Side-chain changes in a minibinder against a Teredinibacter turnerae putative lipoprotein

The target, a putative lipoprotein from Teredinibacter turnerae: MLRRFTLLSLLLALTACGGTEAVFAPQTGFVSIFRLQNNANYTVEVQYRPYSALSSEMIVQQIAAGDEREFFRALKVSADIEQASTPESTFQRLVFIALDGNASYPAIDKLKDSVWAREEDDPVVNYTLSLTDTDFVFATAATPFDEAPDELLLSVR

The starting design, an 87-residue minibinder: MSPEDEEAFLFYKSIFQKAARKGLSDEELKKKVLKAAEKDPLAFARLLLVLRRNEDFVVNQDDFEILLEVLQESPESQEQFRKLLNQ

Folding the sequences together gives this model.
Amino acid sequence: MLRRFTLLSLLLALTACGGTEAVFAPQTGFVSIFRLQNNANYTVEVQYRPYSALSSEMIVQQIAAGDEREFFRALKVSADIEQASTPESTFQRLVFIALDGNASYPAIDKLKDSVWAREEDDPVVNYTLSLTDTDFVFATAATPFDEAPDELLLSVR
Amino acid sequence: MSPEDEEAFLFYKSIFQKAARKGLSDEELKKKVLKAAEKDPLAFARLLLVLRRNEDFVVNQDDFEILLEVLQESPESQEQFRKLLNQ
């Protein structure tokens, strides 16, 4: 972390504009950190594809029951922390899957910014999502359609 | 974005995407990027300019840190980047 701050500050000094000489601005890029607090009794698999300038590959990670883990960091160079990347602006795809040997729960889509806890610690913005068993059980209870489950639903959430 | 900027961007994007598919370590990826930057420092400098100027771009911080490490180890790229900033 500290080494990365130092390198980022050097790059921003080199990239400053507004004249012939690059003067380091105190403003570095803003890093959004995305964390899952897995408060469920399942290993949770997060599958995501960030909007990304350099790589747009699907990424898969597993987070054990009871663990909290940072799974992605998004840098956005801007002059304003309010413009730091949000869940909606960071991820093209973001779903959570409970890995349970006895049950099949639908994937949970938590892409909306409003379901994340946001905490600023300039120049970092922390986004934390907490999932519990209820999040997975509720999703299952909301979608038991035997005939046409996919078009209805529900798609939407 | 100029055609030269777009060409540099797509070249490096291909390197990072291939590295992700192959599961290369950061050290292996850094070596590939450094070799490319040493071969064509202006192209690497154009990549950095594209990322700096596009405020809507989101970048995986681990990938960006590789770019910064390569820049720190490539004096010719640093000079080309400084020249581009002063244009």
């Amino acid at each position: 972390m500290l080494r990365r701050f130092t390198l980022l500050s050097l790059l921003l000094a080199l990239t400053a504009c507004g004249g012939t000489e690059a003067v380091f601005a105190p403003q570095t890029g803003f890093v959004s950190i995305f964390r899952l607090q897995n408060n469920a009794n399942y290993t949770v698999e997060v599958q995501y594809r960030p909007y990304s300038a350099l790589s747009s590959e699907m990424i898969v990670q597993q987070i054990a029951a009871g663990d909290e883990r940072e799974f992605f960091r998004a840098l956005k160079v801007s002059a304003d922390i309010e413009q730091a990347s949000t869940p909606e602006s960071t991820f093209q795809r973001l779903v959570f899957i409970a890995l349970d040997g006895n049950a099949s729960y639908p994937a949970i889509d938590k892409l909306k910014d409003s379901v994340w806890a946001r905490e600023e610690d300039d120049p970092v913005v922390n986004y934390t999502l907490s999932l519990t068993d209820t999040d997975f059980v509720f999703a299952t209870a909301a979608t038991p359609f035997d005939e046409a489950p996919d078009e209805l639903l529900l798609s939407v959430r | 974005m100029s055609p030269e900027d777009e060409e540099a961007f797509l070249f490096y994007k291909s390197i990072f995407q291939k590295a992700a598919r192959k599961g290369l370590s950061d050290e292996e990826l850094k070596k590939k990027v450094l070799k490319a930057a040493e071969k064509d420092p202006l192209a690497f400098a154009r990549l950095l300019l594209v990322l700096r100027r596009n405020e809507d771009f989101v970048v995986n911080q681990d990938d960006f840190e590789i770019l910064l490490e390569v820049l720190q180890e490539s004096p010719e790229s640093q000079e080309q980047f400084r020249k581009l900033l002063n244009q």

The site centers on a target strand, Phe72 to Leu75, and a neighboring loop, Ala53 to Glu57. Binder residues Val58, Val59 and Gln61 form backbone hydrogen bonds with target Ala53, Leu75 and Arg73, respectively. The binder's first helix covers the target loop, its Phe16 against target Leu54 and its Arg21 in a salt bridge with target Glu57.

All structures and outcomes here are computed, so they are plausible forecasts that no measurement has checked. Each mutant is made from, and compared with, the best design so far, called the template. Changes always refer to the binder.

1. What does R52N/D63Y do to the starting design? Prediction: It is strongly disfavored by the calculation. In the template, Arg52 of helix 3 grazes target Val77, and Asp63 of helix 4 lies at the edge of target Leu54 and Ser55. The mutant cannot be placed reliably. A bulky tyrosine may crowd the target loop, but the two changes are not separated.

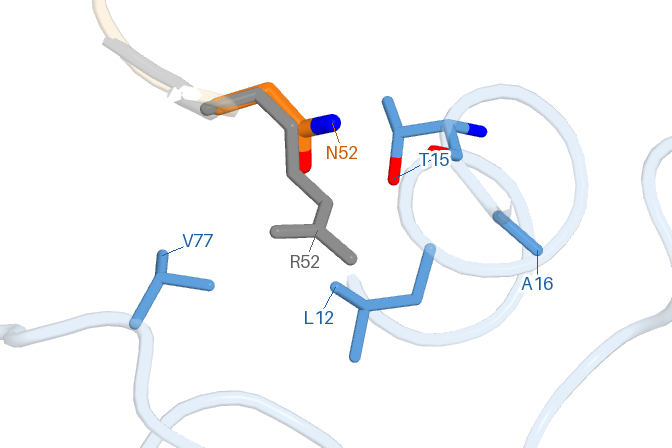
R52N overlaid on the template's pose near target Thr15 and Val77, with the old side chain gray, the new one orange and target residues blue. Dashes in these pictures mark polar contacts in a single prediction; the text follows the consensus of the predictions, so the two can differ.

2. How does R52V/L68M compare? Prediction: Computed binding stays about level, and the template is kept. The binder shifts, and Val52 rests against target Val77, which arginine only brushed, while its backbone hydrogen-bonds to target Ser78. Position 68 in helix 4 has no lasting contact as leucine or methionine. New contacts do not necessarily add up to a gain.

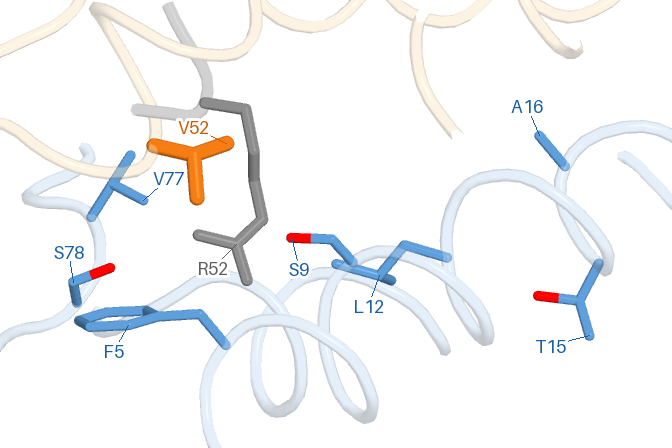
R52V with target Val77 and Ser78.

3. What follows from V58I/N60A, in the loop before helix 4? Prediction: The modelled interaction gets stronger, and this mutant becomes the template. Ile58 keeps valine's backbone bond to target Ala53 and its contact with Ala74, and also reaches target Ser85. Ala60 meets target Phe72, as asparagine did. The pose adjusts, and binder Gln61 adds a hydrogen bond to target Arg73. Isoleucine's extra carbon may fill space better, and a methyl group may suit the aromatic ring, though neither change can be credited alone.

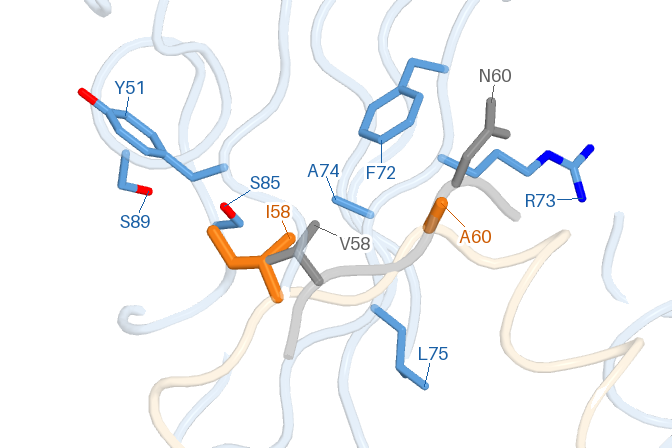
V58I/N60A with target Phe72, Ala74 and Ser85.

4. What is the effect of A60G/F64L? Prediction: Computed binding goes down sharply. The template's Ala60 and Phe64 lie against Phe72 and Leu75 of the target strand, whereas the mutant has no dependable bound arrangement. Both changes remove nonpolar surface, and glycine also makes a loop more flexible, so either could loosen the pairing with the strand.

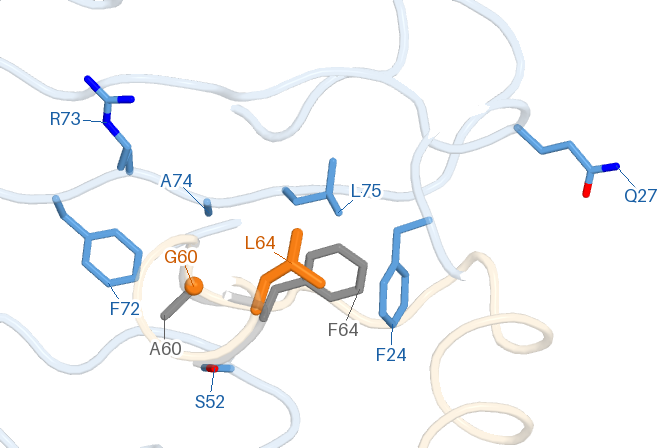
A60G/F64L with target Phe72 and Leu75.

5. Does E65W, in helix 4, make a difference? Prediction: It performs about the same in silico and is not carried forward. Glu65 has no regular partner, while tryptophan lies against target Arg4, Leu7 and Leu8. Binder Asp62 also gains a salt bridge to target Arg4. The contacts do not explain why this extra reach brings no benefit.

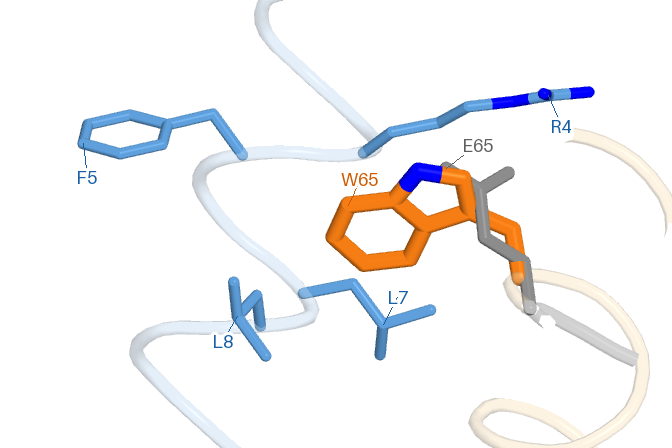
E65W with target Arg4, Leu7 and Leu8.

6. How does the binder's loop respond to I58Y? Prediction: The change is predicted to diminish binding greatly. Ile58 fits against target Ala74 and Ser85 while its backbone bonds to target Ala53. With tyrosine, no credible complex emerges. Since valine and isoleucine both fit here, the large ring probably exceeds the room available.

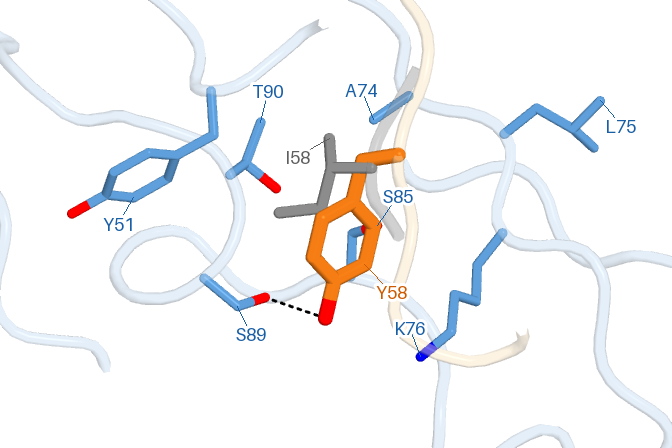
I58Y with target Tyr51, Ala74 and Ser85.

7. What about R52Q on its own? Prediction: The calculation has no real preference, so the template stands. Arg52 makes no persistent contact in this template, and glutamine only skims target Ala25, Gln27 and Val77. In the shifted pose, binder Phe64 and Leu68 meet target Leu7 and Leu10, respectively. The charge at position 52 appears dispensable in this setting.

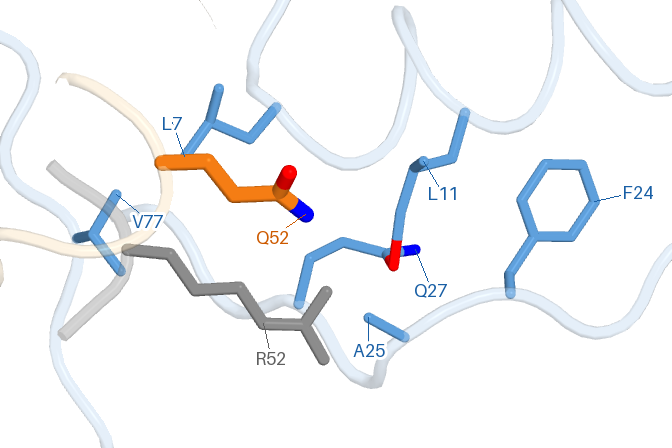
R52Q with target Ala25, Gln27 and Val77.

8. What happens with L85Y, in helix 5? Prediction: Computed binding goes up, and the change joins the template. Leucine has no stable contact, but tyrosine reaches target Val23. The binder repositions, so that its Arg52 lies against target Val23 and Phe24 and forms a backbone bond with target Ala79, while its Lys13 leaves target Ala53. The longer aromatic side chain seems to recruit a further nonpolar patch, with part of the gain perhaps coming through Arg52.

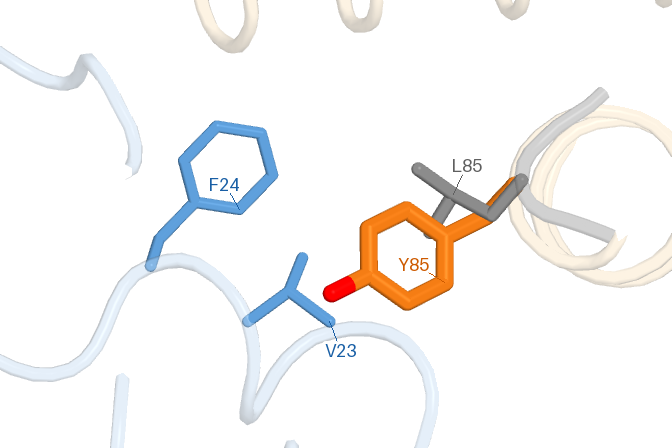
L85Y with target Val23 and Phe24.

9. How does A20N/I58L fare? Prediction: It underperforms in silico by a wide margin. Asn20 in helix 1 retains alanine's contact with target Glu57 and adds a hydrogen bond to target Ser55. Leu58 still engages target Ala53 and Ala74, but trades target Lys76 for Tyr51 and Thr90. Farther off, binder Arg52 loses its packing with target Val23 and its backbone bond to Ala79. Leucine branches farther from the backbone than isoleucine and may seat the loop differently, although Asn20 could also be responsible.

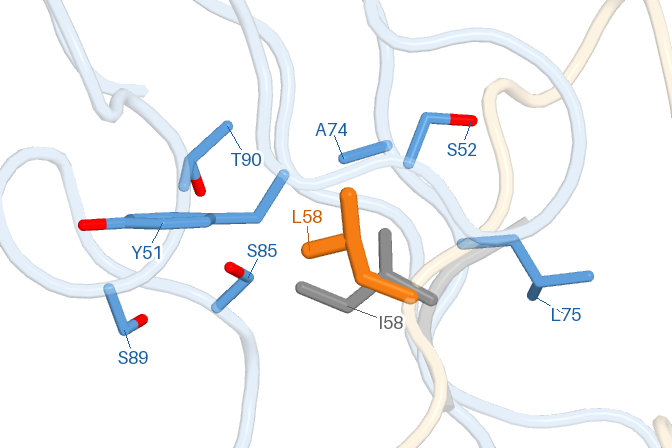
I58L with target Tyr51, Ala74 and Thr90.

10. What does R52M/R53G do in helix 3? Prediction: The modelled interaction gets weaker. Arg52 now hydrogen-bonds to the target backbone at Val23 and Ala79 and leans on target Phe24. Methionine instead meets target Leu11 in an altered pose. Gly53 gives up arginine's faint contact with target Ser78. The cost may lie in the lost Arg52 interactions, in glycine's tendency to destabilize helices, or in both.

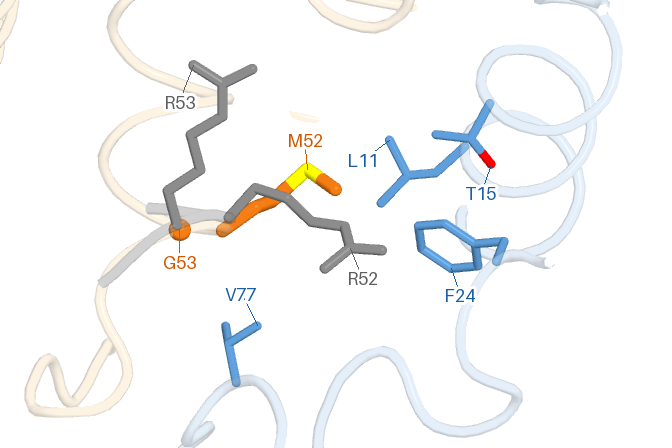
R52M/R53G with target Leu11 and Phe24, the old binder superimposed on the new pose.

11. Where does V59H/F81V lead? Prediction: The calculation heavily disfavors it. Val59 pairs its backbone with target Leu75, and Phe81 in helix 5 covers target Thr20, Val23 and Phe24. The mutant's placement is too uncertain to read contacts from. A larger, polar histidine could disturb the loop, and valine at 81 is probably too short to replace the ring.

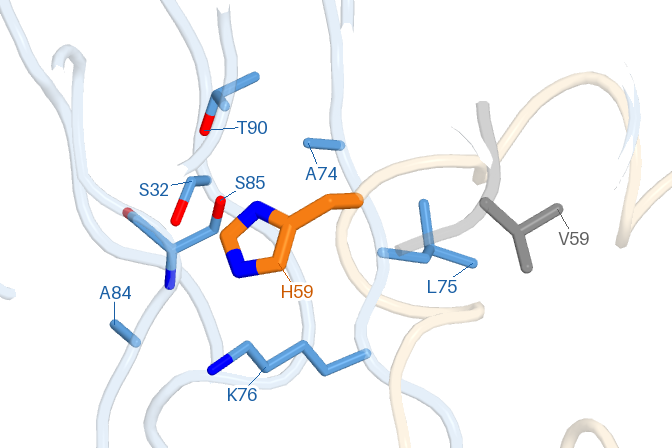
V59H overlaid on the template's pose, with target Ala74, Leu75 and Lys76.

12. How does helix 3 take L48P/R53K? Prediction: Computed binding goes down. Pro48 makes fuller contact with target Phe24 than leucine does, while Lys53 lacks arginine's light touch on target Ser78. Binder Arg52 gains target Val77 but loses Phe24 and Ala79. Proline cannot donate a helical backbone hydrogen bond, so it may distort the helix that presents Arg52, though it is not tested alone.

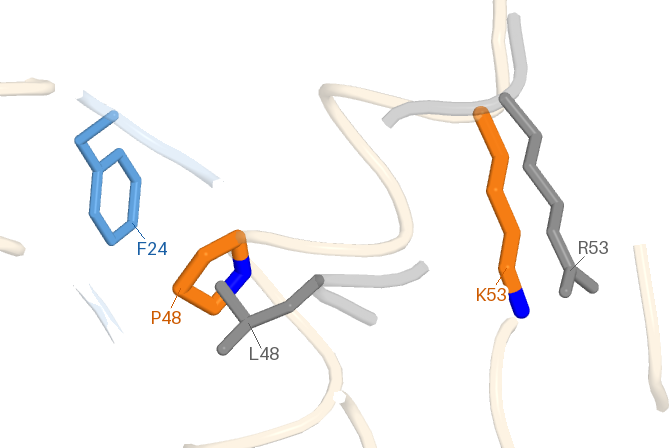
L48P/R53K with target Phe24.

13. What comes of D63H/Q72Y, in helix 4? Prediction: The modelled interaction gets much weaker. Asp63 only borders target Ser52, Leu54 and Ser55, and Gln72 has no consistent partner, yet the mutant has no well-defined position on the target. These contacts explain little. Both mutants that put a ring at 63 fare poorly, which suggests a role for the small acidic side chain, but each carries a second change.

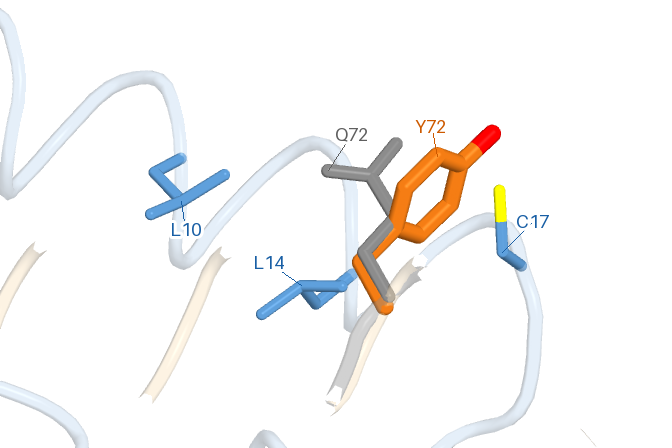
Q72Y overlaid on the template's pose, with target Leu10, Leu14 and Cys17.

14. What is the outcome of N54L/E65Q? Prediction: The pair is predicted to diminish binding severely. Loop residue Asn54 lightly touches target Ser78, and Glu65 rests on target Thr6. No trustworthy pose is found for the mutant. Because position 65 accepts tryptophan in an earlier template, suspicion leans toward N54L: asparagine can support turn shapes that leucine adopts poorly.

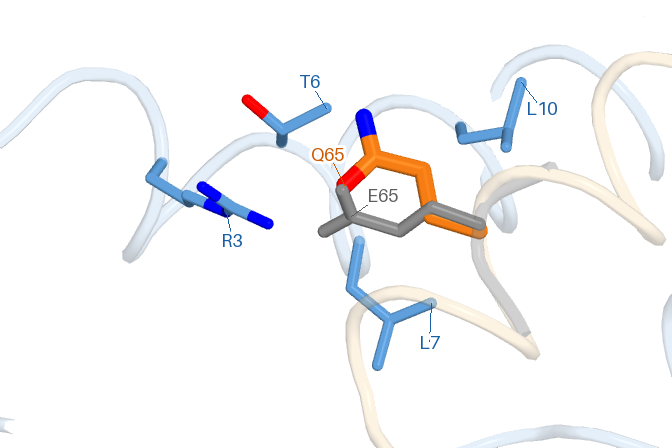
E65Q overlaid on the template's pose, with target Arg3, Thr6 and Leu7.

15. How does L48F/Y85H measure up? Prediction: It outperforms the template in silico and replaces it. Phe48 sits against target Phe24, which leucine hardly reaches, and His85 preserves tyrosine's contact with target Val23. Binder Gln61 and Glu65 gain contact with target Leu7, the latter also bonding to its backbone, while Gln61 loses a hydrogen bond to target Arg73. Packing between two aromatic rings is a reasonable explanation, but histidine may contribute too.

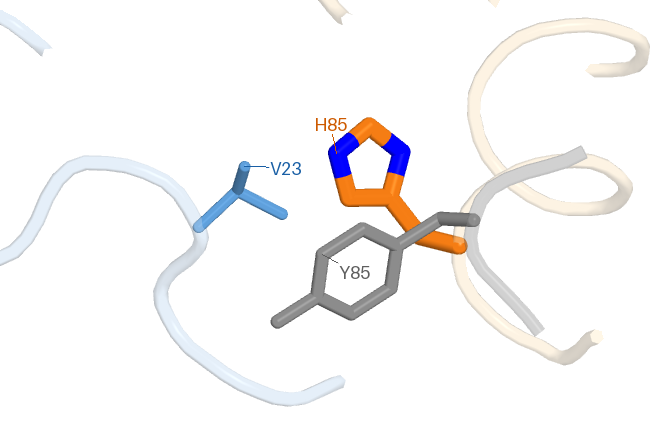
Y85H with target Val23.

16. What does V59E/L71F bring? Prediction: Computed binding goes down steeply, and the template is unchanged. Val59 bonds through its backbone to target Leu75, and Leu71 in helix 4 meets target Leu14. The mutant yields no convincing complex. Glutamate may bury a charge beside the strand, or phenylalanine may crowd the target helix. Both replacements of Val59 accompany large losses, though neither is isolated.

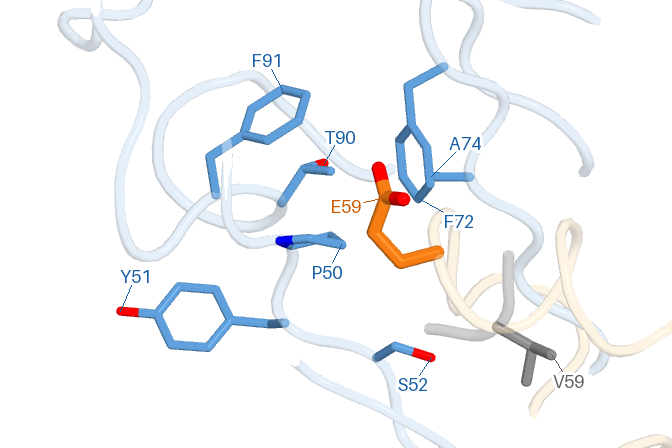
V59E overlaid on the template's pose, with target Tyr51, Phe72 and Ala74.

The best design overall is mutant 15, which differs from the start by L48F/V58I/N60A/L85H. The calculation strongly favors it over the start and predicts its interface with confidence.

Its sequence: MSPEDEEAFLFYKSIFQKAARKGLSDEELKKKVLKAAEKDPLAFARLFLVLRRNEDFIVAQDDFEILLEVLQESPESQEQFRKLHNQ

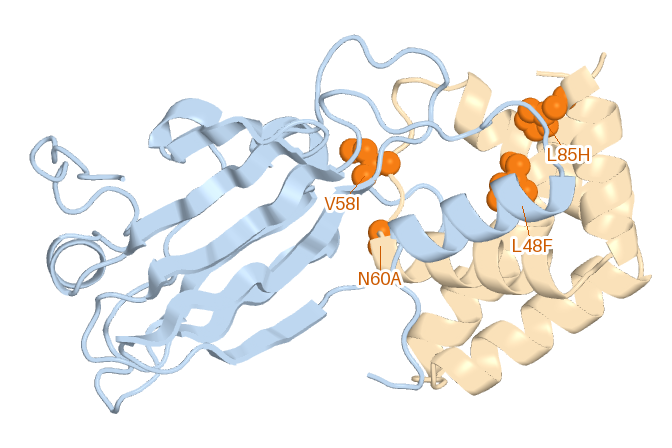
The whole final complex, with the target pale blue, the binder pale orange and the side chains that differ from the start as orange spheres.

What does this target want from a binder? The predictions favor a binder segment whose backbone, at positions 58, 59 and 61, pairs with target Ala53, Leu75 and Arg73. Compact nonpolar side chains suit this stretch: isoleucine at 58, valine at 59 and alanine at 60, with Phe64 nearby covering target Leu75. Helix 1 supplies Phe9 and Phe16 against the target loop and Arg21 opposite target Glu57, although these three are never varied.

The predictions also favor covering target Val23 and Phe24 with aromatic side chains at binder positions 48, 81 and 85. Beside them, binder Arg52 bonds to the target backbone, and it seems to matter only once this patch is engaged. Binder Leu68 and Leu71 meet the target's leucine-rich helix, but adding tryptophan at 65 brings no computed gain.

The clearest thing to avoid is tyrosine at 58. With less certainty, because the changes come in pairs, the predictions also disfavor leucine at 58, polar or charged residues at 59, rings at 63, smaller side chains at 64 and 81, replacement of Asn54, glycine at 53 or 60, and proline in helix 3.